Designing a minibinder against a Methanobrevibacter zinc ribbon domain-containing protein

A tyrosine in a loop of the target sits between two helices of the starting binder, with side chains from both resting against it. The target is a zinc ribbon domain-containing protein from Methanobrevibacter, and the binder is a helical miniprotein of 64 residues. All structures and effects here are computational: prediction, not an assay, decides each outcome.

Target sequence: MGIFDKFKESAEVGKNAKWRIGAAPTVVILNDDYMNLKMGGKEIRIFYKDIQQIEQALYNIEIKTITNKYTLTPMRIKGGVDLADELHSQILEKIHEQKVQQNDAQVTSDNDENTAYFCGNCGQKLEPNENFCPKCGTKTRKI

Starting binder: SEVERLIERLFRRARRADLEEMKRAIREFEDEVERLVDSPEERRAIYDIVQQALVDEYRRKKRQ

Backbone model:
């Protein structure tokens, strides 16, 4: 990336920023395994697996990692609370996706043939061929 | 001023609101500010004052 391209990228950050960290206009990009915070020539990368706590306080998205705390606030525009709702939900989705991927990688596929079935009415563990719950008598949904 | 009255009404409504009603109140407030205030710089100043105070109110209520 040449100097001209870097200047153009910095100018686009200023035009496209919907967020700020302190006084710095910030563009937030959610990638598969990390989020990228771009601020006028500076870039911060936060891996979802490293997020220890995320909290939304109305407009503010507070992200705590082992080493740092970041507060993302919408730019002072109409619809800021809706932007915060959306970003918070999207980050939570990414965190959840990372946990599912890690679990799948460490677990042999026990779900295929040893899947447990549970009664939706009382929670009783069911045998695969049972059409009625032995505890409460509710008709079971066979999968 | 008219804006000051809008701010007072917003906080009176937010004081007793759950999260979803706070969001509705904020959206209605923002619509009124956009209608009454033509200057983007003045709108940003109004939003700056209000945003921090609303965050503080939200946190106070959540502790209860």
């Amino acid at each position: 990336m040449g100097i001209f391209d870097k200047f153009k990228e910095s100018a686009e950050v200023g035009k496209n920023a919907k967020w700020r960290i302190g006084a710095a206009p910030t563009v937030v990009i959610l990638n598969d395994d990390y989020m990228n915070l771009k601020m006028g020539g500076k870039e911060i990368r936060i891996f979802y697996k490293d997020i220890q706590q995320i909290e939304q306080a109305l407009y503010n998205i507070e992200i705590k990692t082992i080493t740092n705390k970041y507060t993302l606030t919408p730019m002072r525009i109409k619809g800021g609370v809706d932007l915060a709702d959306e970003l918070h939900s999207q980050i939570l989705e990414k965190i959840h996706e990372q946990k599912v991927q890690q679990n799948d990688a460490q677990v042999t596929s026990d779900n295929d043939e040893n899947t447990a079935y549970f009664c939706g009415n009382c929670g009783q563990k069911l045998e695969p061929n049972e059409n009625f719950c032995p505890k409460c008598g509710t008709k079971t949904r066979k999968i | 001023s008219e804006v000051e009255r809008l701010i007072e009404r917003l906080f009176r409504r937010a004081r007793r609101a759950d999260l979803e009603e706070m969001k509705r109140a904020i959206r209605e407030f923002e619509d009124e500010v956009e209608r009454l205030v033509d200057s983007p710089e003045e709108r940003r100043a109004i939003y700056d004052i209000v945003q921090q105070a609303l965050v503080d109110e939200y946190r106070r209520k959540k502790r209860q």

That tyrosine is the target's Tyr59, which lies beside Leu58 and Asn60. A second target loop presents Arg76, Ile77, Lys78 and Gly79, and leads into a helix carrying Asp82 and Asp85. The binder's second helix faces these aspartates, its third helix runs from Arg76 to the target's Glu62, and both touch the two loops. Every change below is made in the binder, and each variant is compared with the parent, the best design up to that point.

Variant 1. Aspartate 48 to glutamate, glutamine 51 to glutamate and leucine 54 to phenylalanine together weaken the predicted interaction greatly. In the parent's third helix, Asp48 forms a salt bridge with the target's Arg76, while Gln51 and Leu54 lean on the target's Tyr59. The variant cannot be placed reliably on the target, so its contacts are unknown. A new charge or a rigid ring may fit poorly beside that tyrosine, but no single change can be blamed. The parent stays.

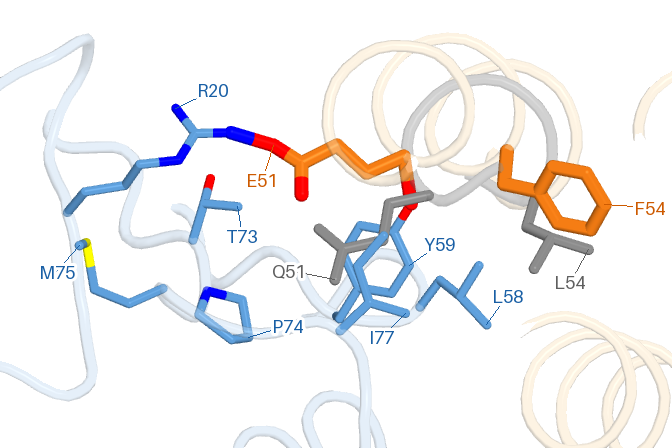
Glutamine 51 to glutamate and leucine 54 to phenylalanine near the target's Leu58, Tyr59 and Pro74, with old side chains in gray, new ones in orange and target residues in blue. In every panel, a dashed line is a polar contact in that particular model; a bond that most other predictions lack is treated as absent in the text.

Variant 2. Leucine 54 to methionine, on its own, is likely an improvement in modelled binding. Where leucine rests on the target's Tyr59, methionine only grazes Leu58 and Tyr59, and the binder's Ile26 gains a contact with the target's Val81. Since position 54 makes no firmer contact itself, the unbranched, flexible side chain may help by letting its neighbours settle. Met54 is carried forward.

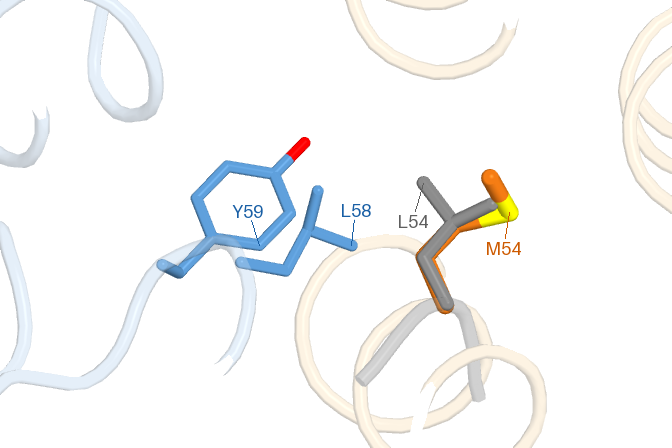
Leucine 54 to methionine beside the target's Leu58 and Tyr59.

Variant 3. Leucine 19 to isoleucine, lysine 23 to glycine and tyrosine 58 to phenylalanine appear to compromise predicted binding severely. In the parent, Leu19 brushes the target's Leu58, Lys23 lies against Val81 and pairs with Asp85, and the binder's Tyr58 covers Ala57 and Leu58. No dependable complex emerges for the variant. Glycine removes a charged partner for Asp85 and tends to loosen a helix, which is a plausible cause, though the other changes may contribute. None is kept.

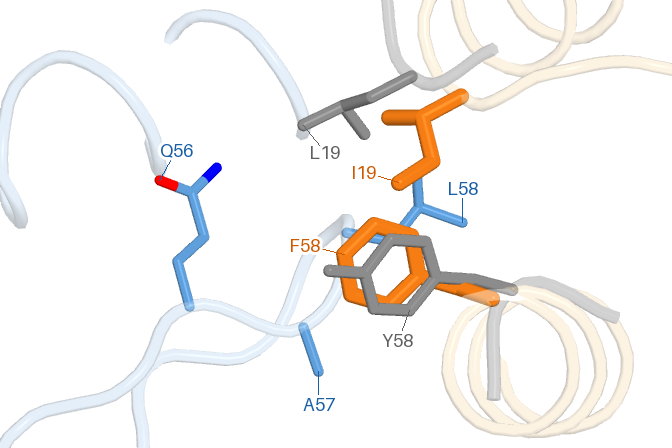
Tyrosine 58 to phenylalanine and leucine 19 to isoleucine around the target's Gln56, Ala57 and Leu58.

Variant 4. With arginine 44 to glutamate, arginine 59 to tyrosine and arginine 63 to alanine, the computed interaction is strengthened. All lie in the third helix. Glu44 stays against the target's Arg76, putting an opposite charge where there was a like one. The binder's new Tyr59 trades a salt bridge with the target's Glu62 for a hydrogen bond, and also lies on Ala57. Position 63 has no lasting contact either way. Nearby, the binder's Val55 gains contact with the target's Asn60, and its Tyr58 hydrogen-bonds to Glu55. Better charge matching and the added ring could both help, and all three changes enter the parent.

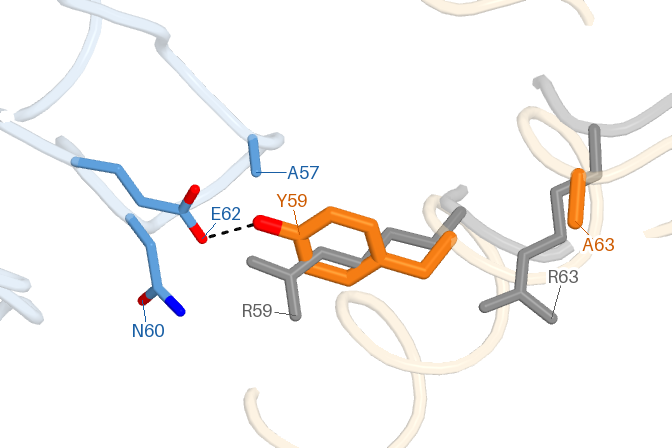
Arginine 59 to tyrosine and arginine 63 to alanine near the target's Ala57, Asn60 and Glu62.

Variant 5. Phenylalanine 11 to leucine is likely a wash for predicted affinity. This position is in the first helix, and neither side chain engages the target. The binder's Val55 loses its contact with the target's Asn60 at no evident cost, a reminder that an individual contact can come and go without deciding the outcome. The parent keeps Phe11.

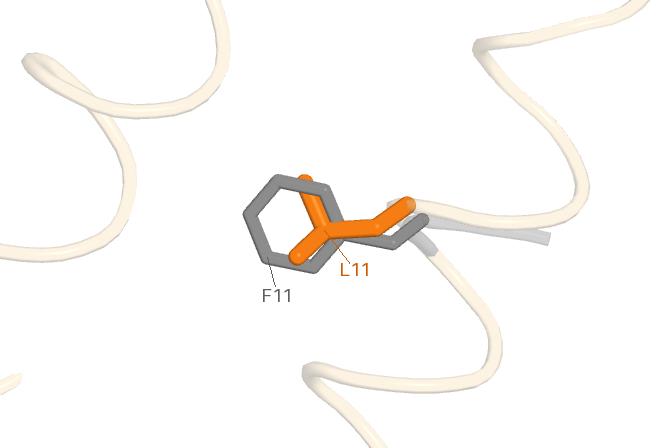
Phenylalanine 11 to leucine, with no target residue close enough to draw.

Variant 6. Arginine 27 to leucine, glutamate 34 to methionine and tyrosine 58 to phenylalanine appear to cut modelled binding sharply. Leu27 touches the target's Val81 but gives up arginine's salt bridges with Asp82 and Asp85. Met34 still lies along Lys78, without a complementary charge. Phe58 keeps its place on Ala57 and Leu58 but lacks the hydroxyl that bonds to Glu55. Other contacts with the target's Lys78, Asn60 and Glu62 also lapse. Each change removes a polar group facing a charged target residue, which probably explains the combined loss. The parent stands.

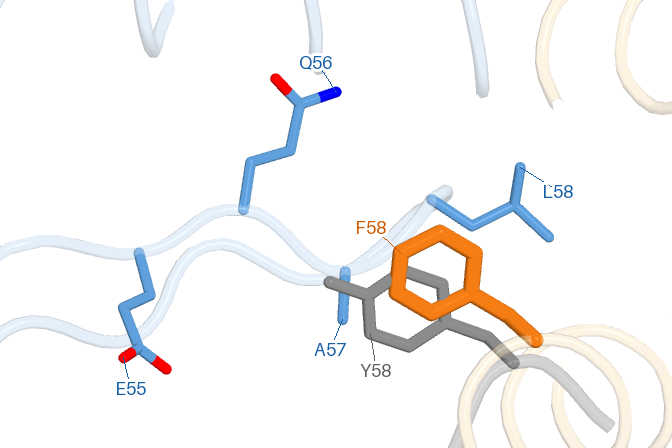
Tyrosine 58 to phenylalanine beside the target's Glu55, Ala57 and Leu58.

Variant 7. In the arginine 27 to lysine variant, the predicted interaction is weakened. From the second helix, arginine reaches both Asp82 and Asp85 of the target, whereas lysine pairs only with Asp82. The charge is the same, so shape seems to matter: the broad guanidinium group of arginine can span neighbouring carboxylates more easily than a compact amine. Arg27 remains.

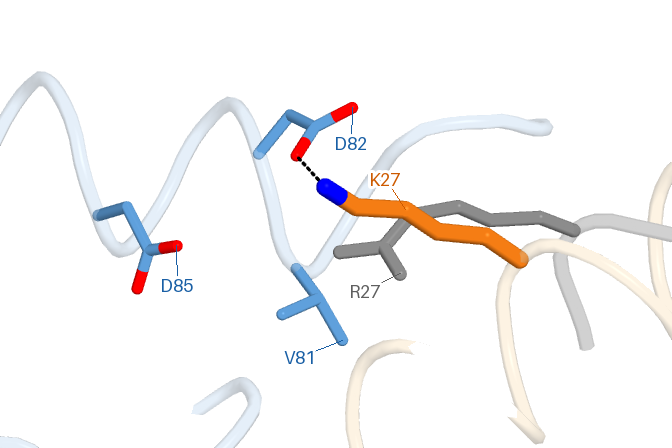
Arginine 27 to lysine facing the target's Val81, Asp82 and Asp85.

Variant 8. Glutamate 34 to aspartate, glutamine 51 to valine and lysine 62 to tryptophan are likely a major setback for computed binding. In the parent, Glu34 lies along the target's Lys78, Gln51 meets the target's Tyr59, and Lys62 forms a salt bridge with Glu55. The variant's position on the target is too uncertain to read. Shorter side chains at 34 and 51 and a lost charge at 62 could each disturb the fit, and all three are dropped.

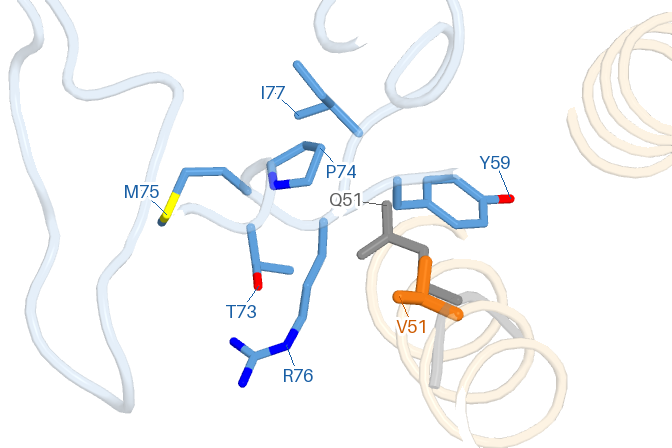
Glutamine 51 to valine near the target's Tyr59, Pro74 and Arg76, with the variant laid onto the parent's pose.

Variant 9. Leucine 19 to tyrosine appears to boost predicted binding. Leucine, early in the second helix, hardly reaches the target's Leu58. Tyrosine lies against that side chain and also hydrogen-bonds to its backbone. A longer residue with a polar tip seems well suited to a loop that offers a nonpolar surface next to available backbone groups. Tyr19 joins the parent.

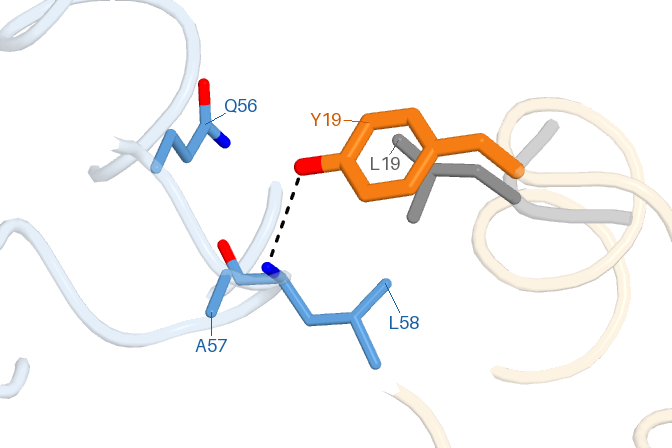
Leucine 19 to tyrosine beside the target's Gln56, Ala57 and Leu58.

Variant 10. With tyrosine 47 to lysine, the modelled interaction is greatly weakened. The tyrosine, on the third helix, spreads across the target's Arg76, Ile77 and Lys78, while lysine holds only Ile77. The binder's Glu30 and Glu34 also stop resting on Lys78, and Arg27 sits less closely against Asp82. The ring probably supports this whole stretch of the interface, and a positive charge between two basic target residues is likely to be repelled. The parent keeps Tyr47.

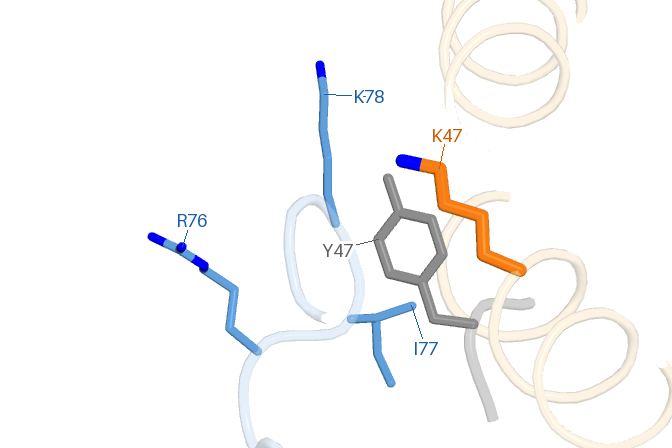
Tyrosine 47 to lysine against the target's Arg76, Ile77 and Lys78.

Variant 11. Alanine 14 to serine likely makes no real difference to predicted affinity. Neither residue has a lasting contact with the target, so the added hydroxyl on the first helix finds no partner there. The change is not adopted.

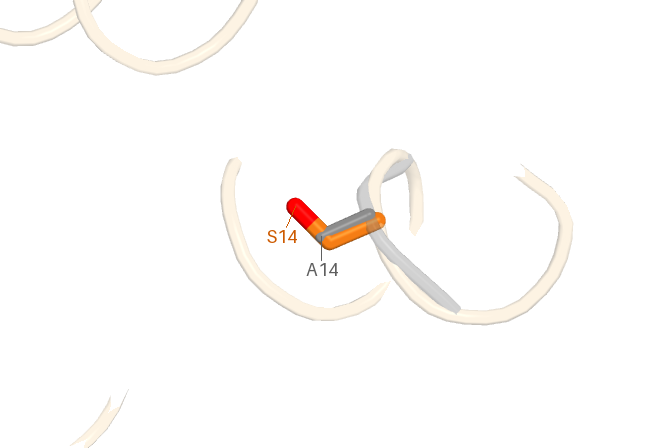
Alanine 14 to serine, with no target residue within drawing range.

Variant 12. Glutamate 30 to aspartate, valine 55 to threonine and tyrosine 59 to lysine appear to damage computed binding badly. Asp30 keeps the contact with the target's Lys78 and the bond to the Gly79 backbone, but loses glutamate's hydrogen bond to the target's Tyr59. Thr55 only skims the stretch from Ala57 to Asn60, where valine sits firmly on Tyr59 and Asn60. Lys59 still touches Ala57. The binder's Tyr19 swaps its bond to the Leu58 backbone for one to Asp85, Met22 leaves Leu58, and Arg27 loses its salt bridge with Asp85. The hold on the target's tyrosine loop seems to loosen, though the changes cannot be separated. The parent is retained.

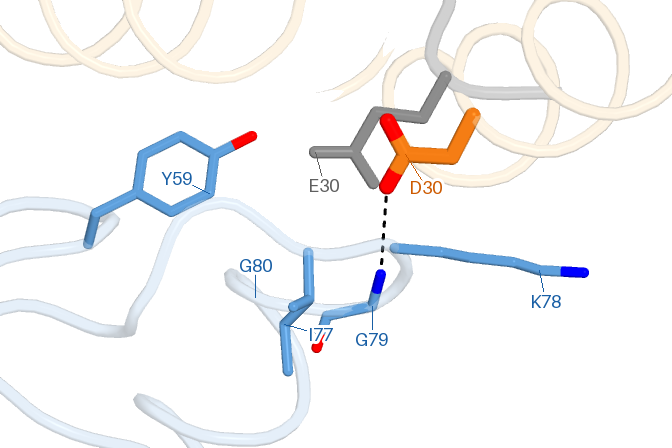
Glutamate 30 to aspartate near the target's Tyr59, Lys78 and Gly79.

Variant 13. In the valine 50 to serine variant, the predicted interaction is preserved. Although position 50 is on the third helix, neither side chain holds a contact with the target. The binder's Met54 slips off the target's Leu58 with no apparent penalty. With nothing gained, Val50 stays.

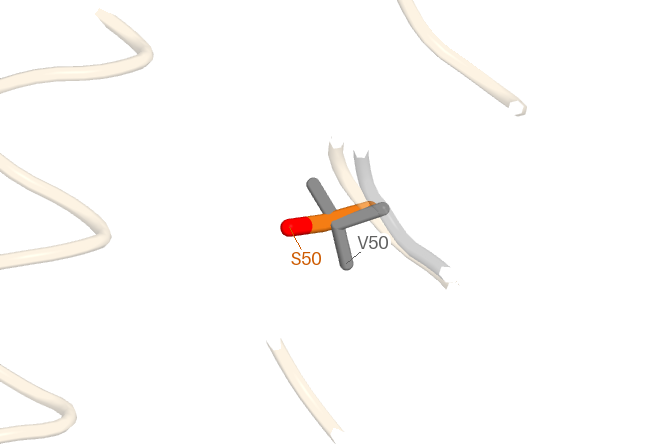
Valine 50 to serine, with the parent laid onto the variant's pose and no target residue near enough to show.

Variant 14. Aspartate 18 to serine, alanine 25 to leucine and alanine 45 to glycine are likely a wash for modelled binding. They fall in a loop, the second helix and the third helix, respectively. None engages the target before or after, which probably explains why such different substitutions pass unnoticed. The parent is unchanged.

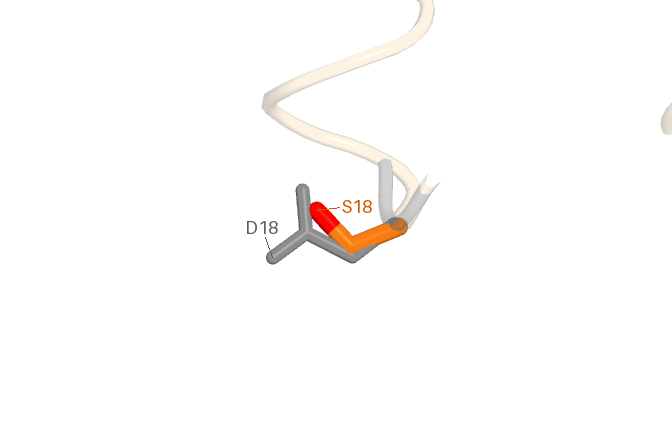
Aspartate 18 to serine, with no target residue close enough to appear.

Variant 15. Arginine 9 to glutamate appears to be neutral for predicted binding. The change reverses a charge on the first helix, but neither residue has a steady partner on the target. Charge seems to count mainly where it faces the target directly. Arg9 is kept.

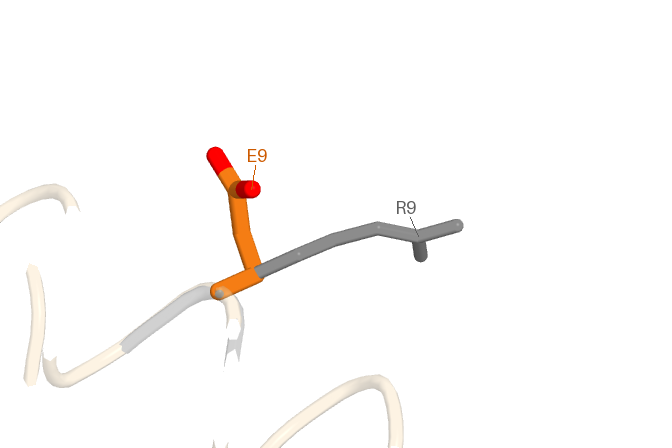
Arginine 9 to glutamate, with the parent laid onto the variant's pose and no target residue in range.

Variant 16. With isoleucine 7 to leucine, aspartate 48 to glycine and glutamine 52 to methionine, the computed interaction is strengthened. Positions 7 and 52 make no lasting target contact in either form. Gly48 gives up the salt bridge with the target's Arg76 and scarcely touches it, and Met54 loses contact with Leu58. However, the binder's unchanged Gln51 now hydrogen-bonds to the target's Arg20 and to the backbone of Pro74 and Met75. Removing the side chain at 48 may let the third helix settle so that this amide finds its partners, but glycine is not tested alone. All three changes are carried forward.

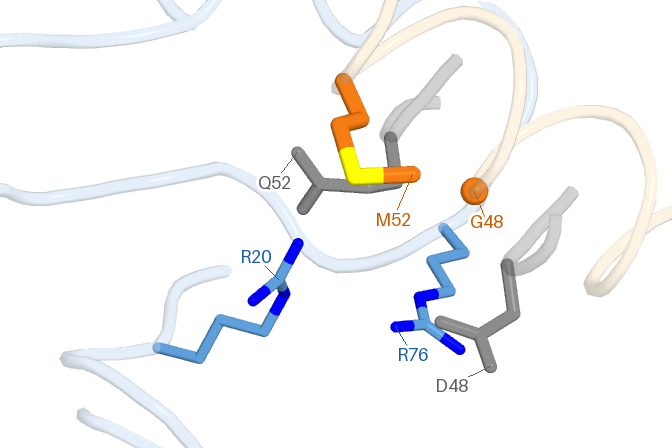
Aspartate 48 to glycine and glutamine 52 to methionine near the target's Arg20 and Arg76.

Variant 17. Tyrosine 19 to methionine, arginine 27 to phenylalanine and glutamine 51 to methionine are likely a setback for predicted affinity. Met19 loses the tyrosine's hold on the target's Gln56 and Leu58. Phe27 only grazes Asp82 and cannot form salt bridges. Met51 fits against the target's Tyr59, Pro74 and Arg76, but without glutamine's hydrogen bonds. The binder's Tyr58 gains a bond to the Gln56 backbone, while Met22, Ile26 and Val55 each lose some contact with the target. Nonpolar bulk seems a poor substitute for these polar groups, and the parent stands.

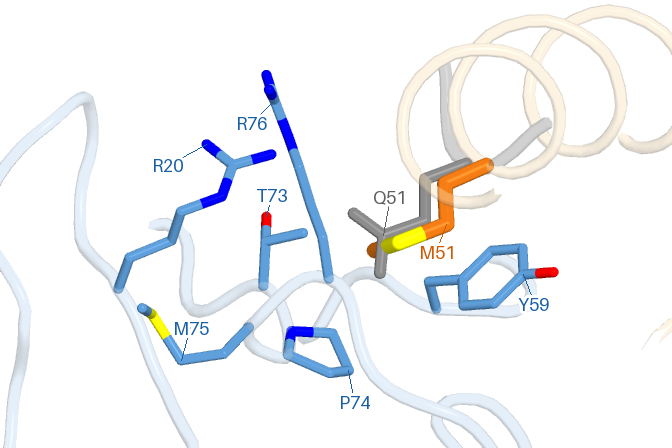
Glutamine 51 to methionine among the target's Arg20, Tyr59, Pro74 and Arg76.

Variant 18. Isoleucine 26 to serine appears to leave modelled binding about the same. Isoleucine, on the second helix, nestles against the target's Leu58, Tyr59 and Val81, whereas serine hydrogen-bonds to that tyrosine. The binder's Met54 regains Leu58 as its Tyr58 leaves it, and Gln51 loses its bonds to Arg20 and Pro74. The new contacts may compensate, but they do not fully explain why so much can be lost without cost. The parent keeps Ile26.

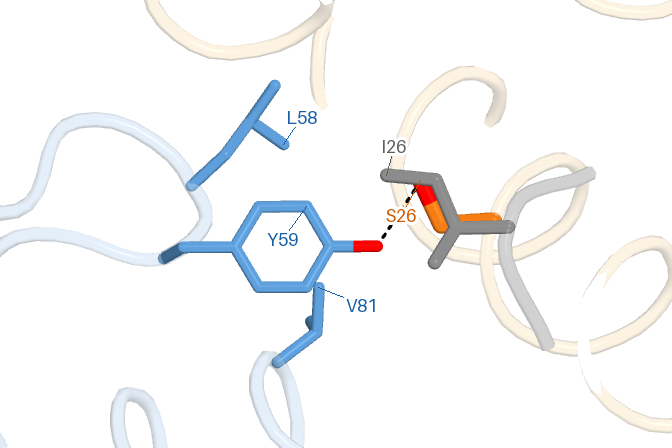
Isoleucine 26 to serine beside the target's Leu58, Tyr59 and Val81.

Variant 19. With lysine 23 to isoleucine, arginine 27 to tryptophan and tyrosine 47 to phenylalanine, the predicted interaction is greatly weakened. In the parent, Lys23 and Arg27 pair with the aspartates of the target's helix, and Tyr47 covers Arg76 through Lys78. The variant yields no trustworthy arrangement on the target. Removing both positive charges is a plausible cause, although the missing hydroxyl at 47 may also matter. These changes are discarded.

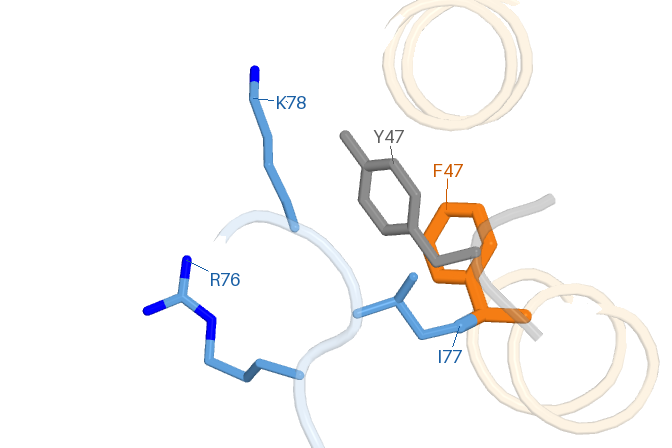
Tyrosine 47 to phenylalanine at the target's Arg76, Ile77 and Lys78.

The best design overall is variant 16, which has a confidently modelled interface and is predicted to bind far better than the starting binder. It carries Leu7, Tyr19, Glu44, Gly48, Met52, Met54, Tyr59 and Ala63.

Final binder: SEVERLLERLFRRARRADYEEMKRAIREFEDEVERLVDSPEEREAIYGIVQMAMVDEYYRKKAQ

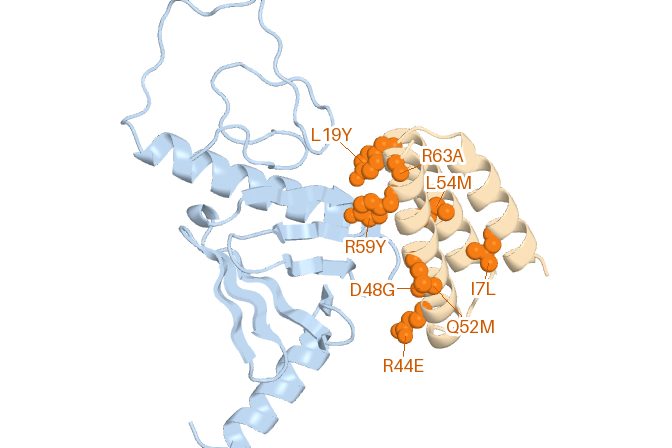
The whole final complex, with the target in pale blue, the binder in pale orange and the side chains that differ from the start as orange spheres.

For this target, the predictions favor a binder that surrounds the Leu58 and Tyr59 loop and matches the charges on either side. Single changes give the clearest guidance: tyrosine at binder position 19 to meet both the side chain and backbone of Leu58, arginine at 27 to span Asp82 and Asp85, tyrosine at 47 across Arg76 through Lys78, and methionine in preference to leucine at 54.

Grouped changes and the final contacts give softer support to the rest. On the binder's second helix, the models favor Lys23 opposite Asp85, and acidic residues at 30, 31 and 34 around Lys78. On the third, they favor Glu44 beside Arg76, little bulk at 48, a glutamine at 51 that can bond to the target's backbone, and a nonpolar Val55. The binder's Tyr58, Tyr59 and Lys62 supply polar partners for the target's Glu55 and Glu62.

The predictions argue against lysine at 27 or 47, against combinations that replace charged or hydrogen-bonding interface residues with nonpolar ones, and, less certainly, against shortening the glutamates at 30 and 34. Position 26 tolerates serine, and changes confined to positions that do not touch the target bring no predicted gain.